Q: The target is a phasin domain-containing protein: MMMQSHEIFKQMFDCNKNVYMTFLGNMNAYQEQMEKMMNLYIDQAVGMPEETKKAAREWASMYKKGFEDFQKFMDNHYRKIGMFFQTKTQVP

The starting nanobody, numbered sequentially along its chain, is: QVQLQESGGGLVQPGGSLRLSCAASGFTFGSVFLSWVRQAPGEGREWVSSIHETFGDTWYADSVKGRFTIARDNVKNTLYLLMDSLKSDDTAVYYCAKAYQPRNPGSASYWGQGTQVTVSS

In silico complex, binder last:
Amino acid sequence: MMMQSHEIFKQMFDCNKNVYMTFLGNMNAYQEQMEKMMNLYIDQAVGMPEETKKAAREWASMYKKGFEDFQKFMDNHYRKIGMFFQTKTQVP
Amino acid sequence: QVQLQESGGGLVQPGGSLRLSCAASGFTFGSVFLSWVRQAPGEGREWVSSIHETFGDTWYADSVKGRFTIARDNVKNTLYLLMDSLKSDDTAVYYCAKAYQPRNPGSASYWGQGTQVTVSS
């Protein structure tokens, strides 16, 4: 049976989604490790003012929230596109 | 704080069925995998199954494919493993885990305490 153009695009989407999941998984693991390293550095820093420690932790929190918001945005788009192909798989 | 608590283990006969549950909470964001990993006495940990938290995609080890089913109830924050056609080789402590990749026990960042499953005639 010849594959329709719809089926080809669905396969490309599924492949792209798998790459995205792997990439985001690696990024999350990296972010978790970097957060741990930064907290250890701040906790061990001799002579660092408490105001400076607070500012560094706030900056890290803002960066992490931005990354989380990006992930939620991208996850939502992949979910919506996936639902489109699920609905369209019955239409030749 | 991530917390994982398994339940539902027990003693069953070969060919029997069992449903494991894992109460999961405290995740900071949703691009993670929930996994079942088992460890038989005197052996290393063996990955069993994974599900993607957001997308619901599932993966199974070849040894359990067709017999086990992983499922997620987002309302109850509960991960399930439905085990059918159980064999003596399935005897192990079953752990649920939070991981950043499917298939790889080494990618797990948090583990539960485990629940014992024993398949014996």

A: Every effect on binding described here comes from a calculation on a predicted structure, not from an experiment.

Q: What happens when the nanobody takes phenylalanine 29 to valine, serine 31 to methionine and aspartate 57 to histidine?

A: Computed binding goes down sharply, with no reliable pose. Ser31 originally hydrogen-bonds to target Asn28 and Asp75, Asp57 forms a salt bridge with target Lys17, and Phe29 grazes target Gln71. Losing the polar side chains may be responsible, though no substitution is isolated.

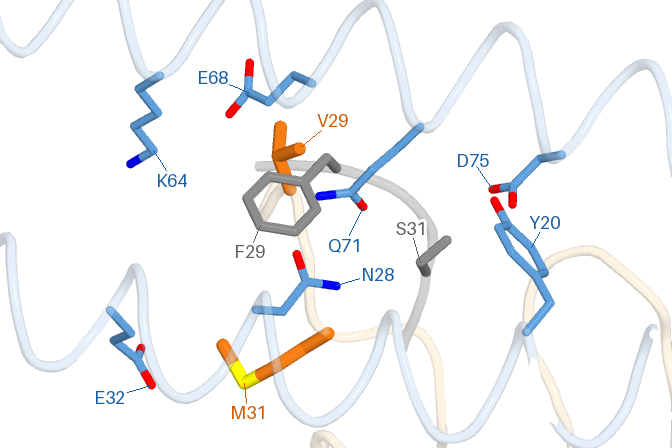
Phenylalanine 29 to valine and serine 31 to methionine, overlaid on the parent pose, with old side chains gray, new ones orange and target residues, including Asn28, Gln71 and Asp75, blue. Throughout, dashed lines are the polar contacts of just the one model drawn; some don't hold up in repeat predictions, and the text doesn't count them.

Q: And serine 31 to glutamate alone?

A: Computed binding again drops steeply, and the mutant cannot be placed with confidence. A small hydroxyl suits target Asp75, whereas a longer, negative side chain probably crowds and repels it.

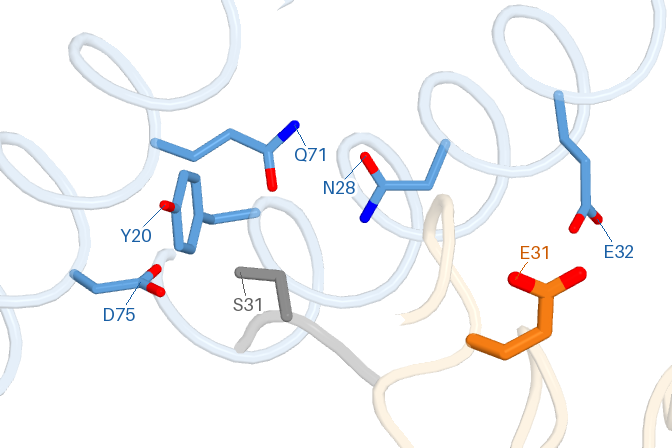
Serine 31 to glutamate, overlaid on the parent pose near target Asn28 and Asp75.

Q: What about serine 31 to isoleucine, threonine 54 to methionine and phenylalanine 55 to asparagine?

A: Computed binding goes far down, leaving no dependable pose. The mutant gives up Ser31's hydroxyl, Thr54, which rests against target Asp75, and the Phe55 ring, which covers target Lys17, Tyr20, Met21, Asp75 and Tyr78. Small, polar asparagine seems ill suited to that broad patch, but any of the three could contribute.

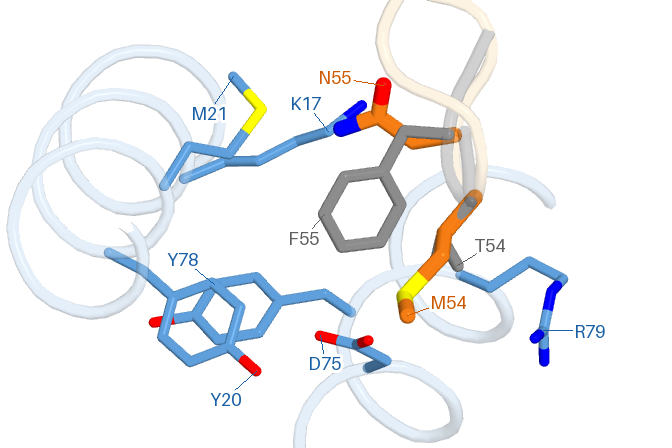
Phenylalanine 55 to asparagine and threonine 54 to methionine, overlaid on the parent pose near target Tyr20, Asp75 and Tyr78.

Q: How does phenylalanine 29 to tyrosine fare?

A: Computed binding goes up, and this mutant becomes the parent sequence. Where phenylalanine only brushes target Gln71, this CDR1 tyrosine lies against target Gln71 and Lys72 and hydrogen-bonds to Asp75. The added hydroxyl plausibly anchors the ring. Meanwhile, nanobody Ser31 trades its earlier hydrogen bonds for a backbone bond to target Gln71.

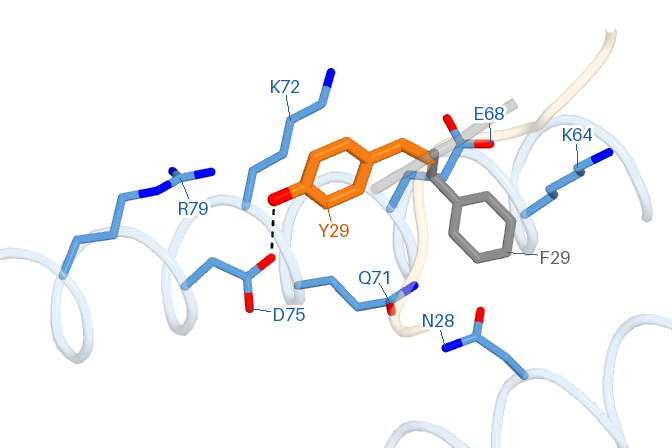
Phenylalanine 29 to tyrosine, with target Gln71, Lys72 and Asp75.

Q: What does arginine 103 to glutamate do in CDR3?

A: It brings computed binding down. Arginine leans on target Pro92, while glutamate finds no lasting partner, perhaps owing to its shorter reach or opposite charge.

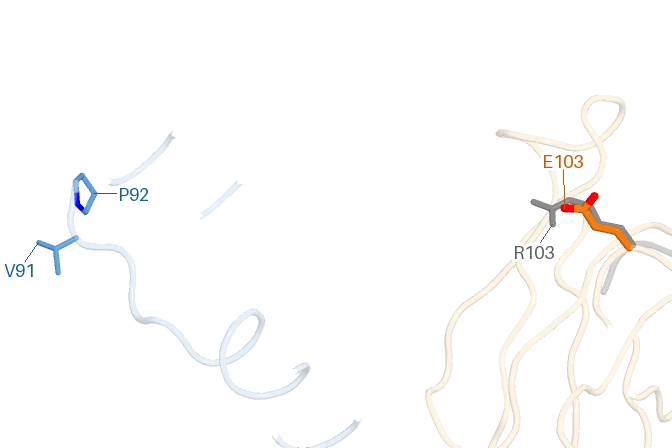
Arginine 103 to glutamate, with target Val91 and Pro92.

Q: And tyrosine 29 to leucine with phenylalanine 55 to tryptophan?

A: Computed binding falls a long way. Leu29 merely skims target Glu68, losing tyrosine's packing and hydrogen bond. Trp55 keeps phenylalanine's partners and adds target Arg79 and a bond to the Asp75 backbone, but the pose shifts, taking nanobody His52 off target Met21. Either the missing tyrosine or the bulkier ring could be at fault.

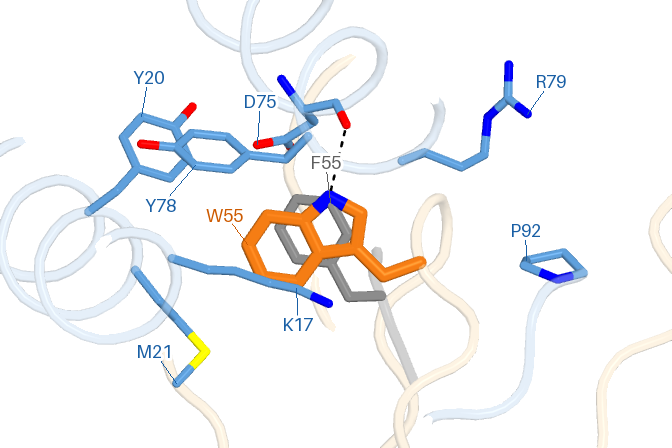
Phenylalanine 55 to tryptophan, with target Met21, Asp75, Tyr78 and Arg79.

Q: What comes of glycine 30 to aspartate?

A: Computed binding goes down. Glycine lightly touches target Asn28 and Gln71, while aspartate holds no stable contact. Nanobody Ser31 regains its bond to target Asp75, but nanobody Lys98 loses a salt bridge to target Glu32, so the effect may be indirect.

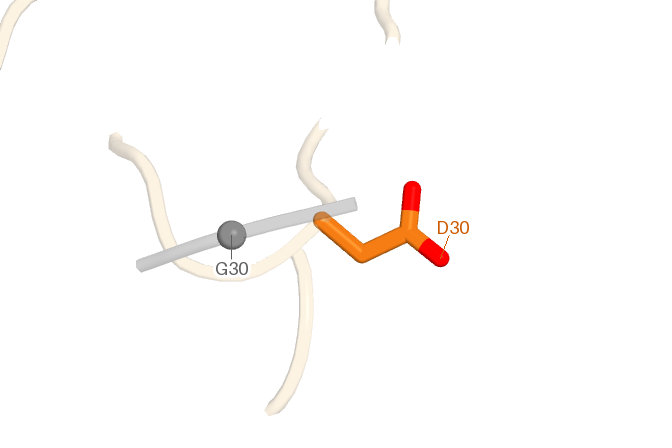
Glycine 30 to aspartate, with the parent overlaid on the mutant's pose.

Q: How about tyrosine 100 to phenylalanine, glutamine 101 to asparagine and tyrosine 110 to glutamine?

A: There is a large fall in computed binding. Phe100 preserves the packing, but both tyrosines' hydrogen bonds to target Glu32 disappear, as does nanobody Lys98's salt bridge. The shorter Asn101 also loses glutamine's bonds to target Asn26 and the Thr22 backbone. Together, these suggest CDR3 needs polar groups with enough reach.

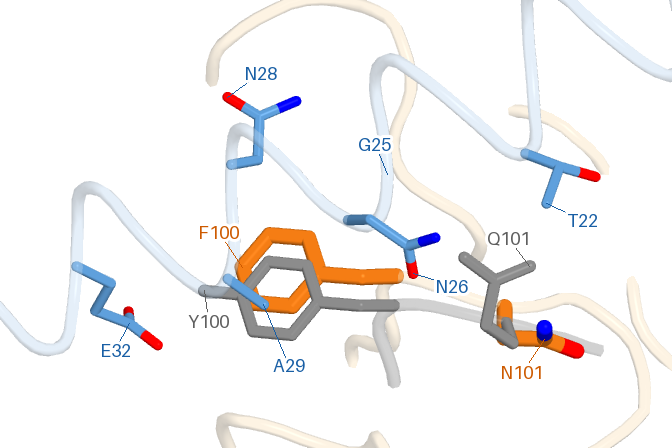
Tyrosine 100 to phenylalanine and glutamine 101 to asparagine, with target Thr22, Asn26 and Glu32.

Q: And glycine 30 to glutamine with phenylalanine 55 to asparagine?

A: Computed binding plunges, and no trustworthy pose emerges. Removing the ring from the patch around target Tyr20, Met21 and Tyr78 is a likely cause, though replacing the lightly engaged glycine may also matter.

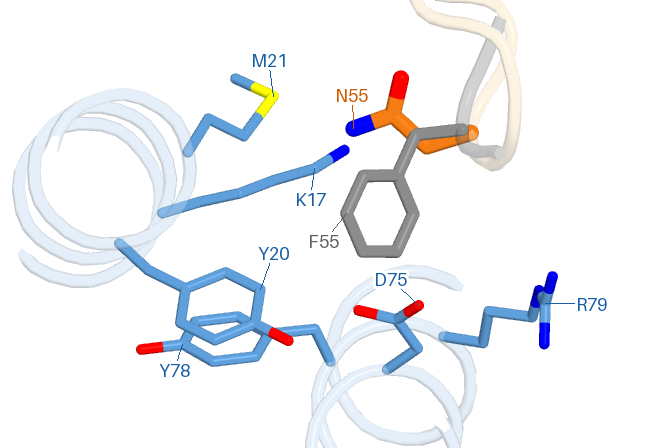
Phenylalanine 55 to asparagine, overlaid on the parent pose near target Tyr20, Met21 and Tyr78.

Q: What about threonine 58 to leucine in CDR2?

A: Computed binding is about level, so the parent sequence stays. Threonine rests against target Thr89, and leucine gives up that contact at no evident cost.

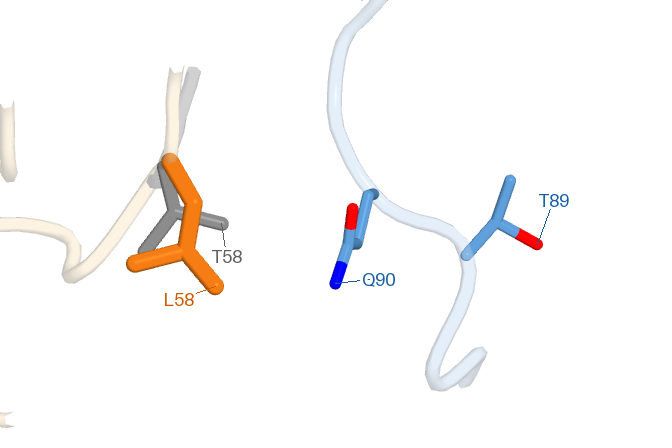
Threonine 58 to leucine, with target Thr89 and Gln90.

Q: And threonine 58 to glutamine?

A: Computed binding holds roughly steady, and threonine is retained. Polar glutamine loses target Thr89 just as nonpolar leucine does, suggesting that contact contributes little.

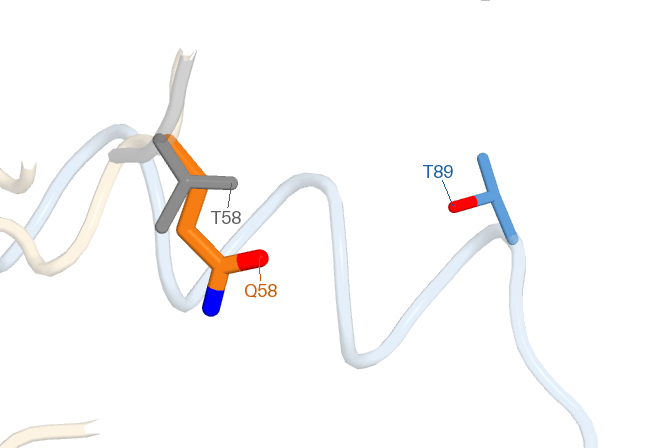
Threonine 58 to glutamine, with target Thr89.

Q: What follows from histidine 52 to glutamine with arginine 103 to phenylalanine?

A: Computed binding goes down heavily, and the pose becomes uncertain. In the parent sequence, His52 sits against target Met21 and Arg103 against target Pro92. A flat ring may suit methionine better than a flexible amide does, but the substitutions cannot be separated.

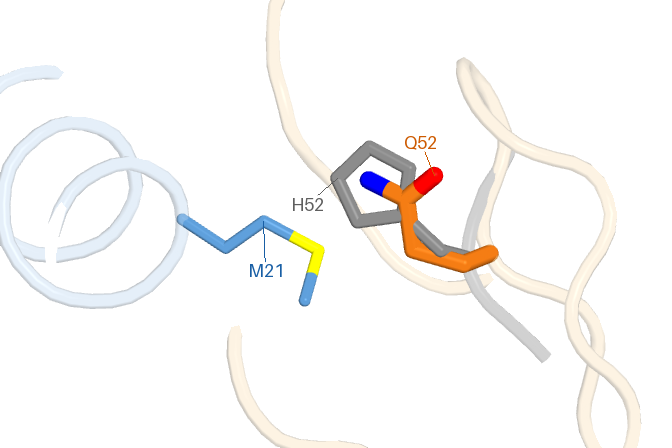
Histidine 52 to glutamine, with target Met21.

Q: How does glycine 30 to tryptophan with histidine 52 to tyrosine do?

A: Computed binding ends up far lower. Tyr52 still meets target Met21, and Trp30 reaches target Lys72, but nanobody Tyr29 and Ser31 both lose contacts with target Gln71. The added bulk may displace CDR1.

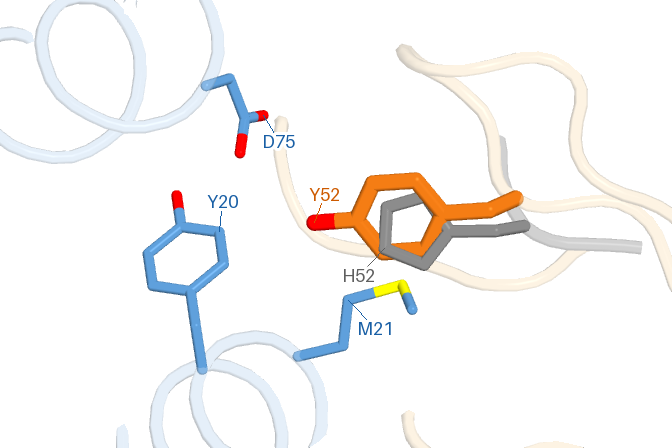
Histidine 52 to tyrosine, with target Tyr20, Met21 and Asp75.

Q: And glycine 30 to serine with alanine 99 to methionine?

A: Computed binding rises, and both substitutions enter the parent sequence. Ser30 grazes the same residues as glycine, and position 99 has no persistent target contact before or after. The gain may come through neighbors: nanobody Thr28 now hydrogen-bonds to target Glu68, and nanobody Ser31 to target Asp75 while nestling against Gln71. Nanobody Lys98's salt bridge is lost, so it appears dispensable.

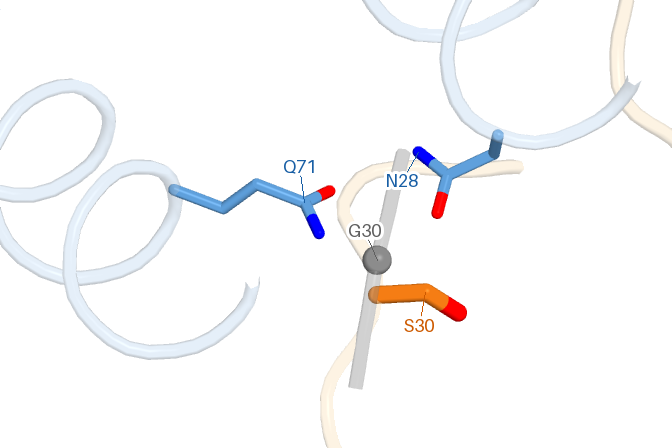
Glycine 30 to serine, with target Asn28 and Gln71.

Q: What about phenylalanine 33 to tryptophan with tyrosine 110 to alanine?

A: Computed binding goes down. Either ring at 33 contacts target Met21, but alanine cannot keep Tyr110's hydrogen bond to target Glu32. Nanobody Trp59 also leaves target Met21, and nanobody Val32 leaves target Asn28, so poorer packing may compound the lost bond.

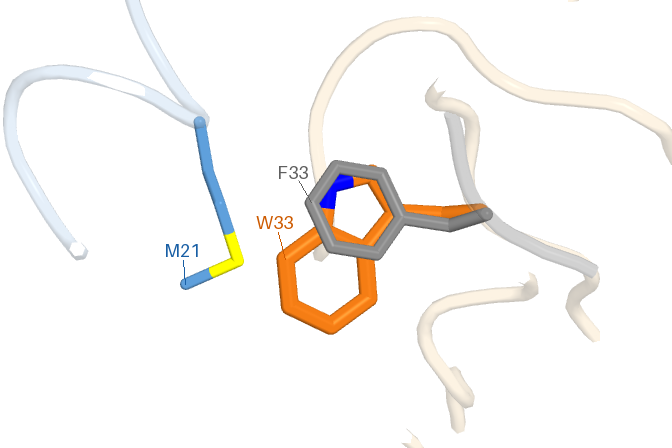
Phenylalanine 33 to tryptophan, with target Met21.

Q: And serine 30 to aspartate with arginine 103 to glutamate?

A: This pair sends computed binding sharply down. Local contacts do not explain it: position 30 keeps its faint ones, and 103 now has no stable partner either way. Elsewhere, nanobody Thr28 and Thr54 lose hydrogen bonds to target Glu68 and Asp75, respectively. Extra negative charge may be unfavorable near those acids.

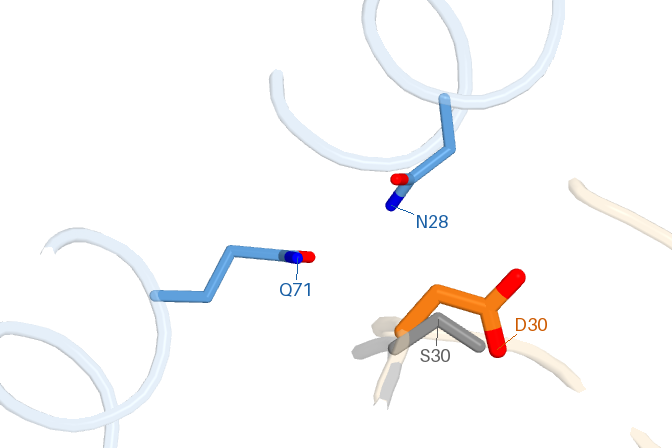
Serine 30 to aspartate, with target Asn28 and Gln71.

Q: What happens with serine 30 to aspartate, glutamate 53 to arginine and threonine 54 to serine?

A: Computed binding goes up, making this the parent sequence. Ser54 keeps threonine's packing and hydrogen bond with target Asp75 and adds a backbone bond to target Arg79, while nanobody Tyr29 gains target Glu68. Asp30 remains marginal. Arg53, like the glutamate it replaces, has no regular contact, though it may offset Asp30's charge. The credit belongs to the combination.

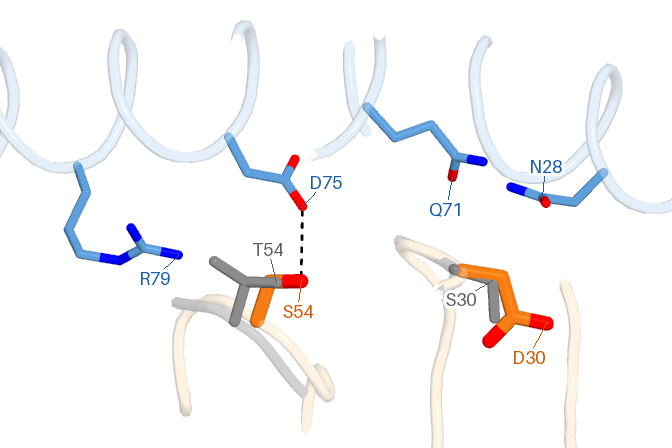
Threonine 54 to serine and serine 30 to aspartate, with target Asn28, Gln71, Asp75 and Arg79.

Q: And aspartate 30 to glycine with serine 54 to threonine?

A: Computed binding goes down. Position 30 keeps its light contacts, but Thr54 rests on target Asp75 without either of serine's hydrogen bonds, and nanobody Ser31 loses its bond to that aspartate too. Arg53 is still present, which suggests that Ser54, Asp30 or both contribute beyond it.

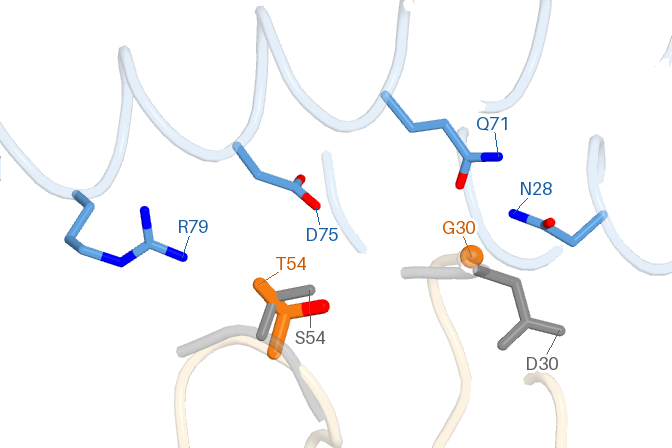
Serine 54 to threonine and aspartate 30 to glycine, with target Asn28, Gln71, Asp75 and Arg79.

Q: Which design is best overall?

A: The one carrying Tyr29, Asp30, Arg53, Ser54 and Met99, with a confidently predicted interface and computed binding far above the start: QVQLQESGGGLVQPGGSLRLSCAASGFTYDSVFLSWVRQAPGEGREWVSSIHRSFGDTWYADSVKGRFTIARDNVKNTLYLLMDSLKSDDTAVYYCAKMYQPRNPGSASYWGQGTQVTVSS

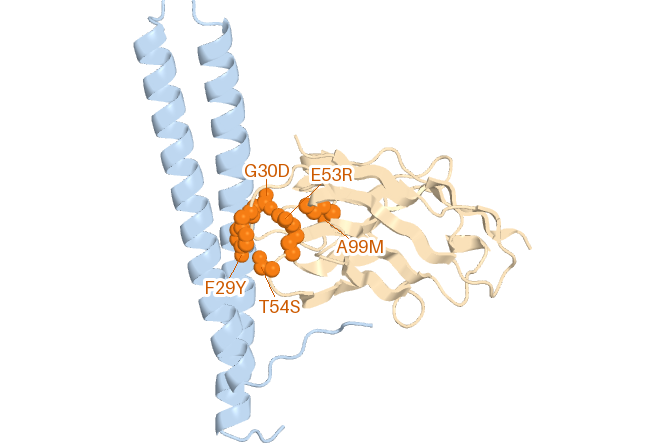
The final complex, with the target pale blue, the nanobody pale orange and side chains that differ from the start as orange spheres.

Q: What does this target want from a binder?

A: The predictions favor hydroxyl groups around target Asp75, supplied by nanobody Tyr29, Ser31 and Ser54. They favor rings around target Met21, from nanobody Phe33, His52, Phe55 and Trp59, with the binder's Asp57 pairing with target Lys17. In CDR3, they favor Tyr100 and Tyr110 bonding to target Glu32, and Gln101 reaching target Thr22 and Asn26. Binder position 58 appears tolerant.

On the binder, they disfavor glutamate at 31 or 103, while aspartate at 30 depends on the accompanying substitutions. Less certainly, since the evidence comes from combined substitutions, they argue against aliphatic residues at 29, asparagine at 55, bulkier rings around target Met21 and removing CDR3's hydrogen bonds.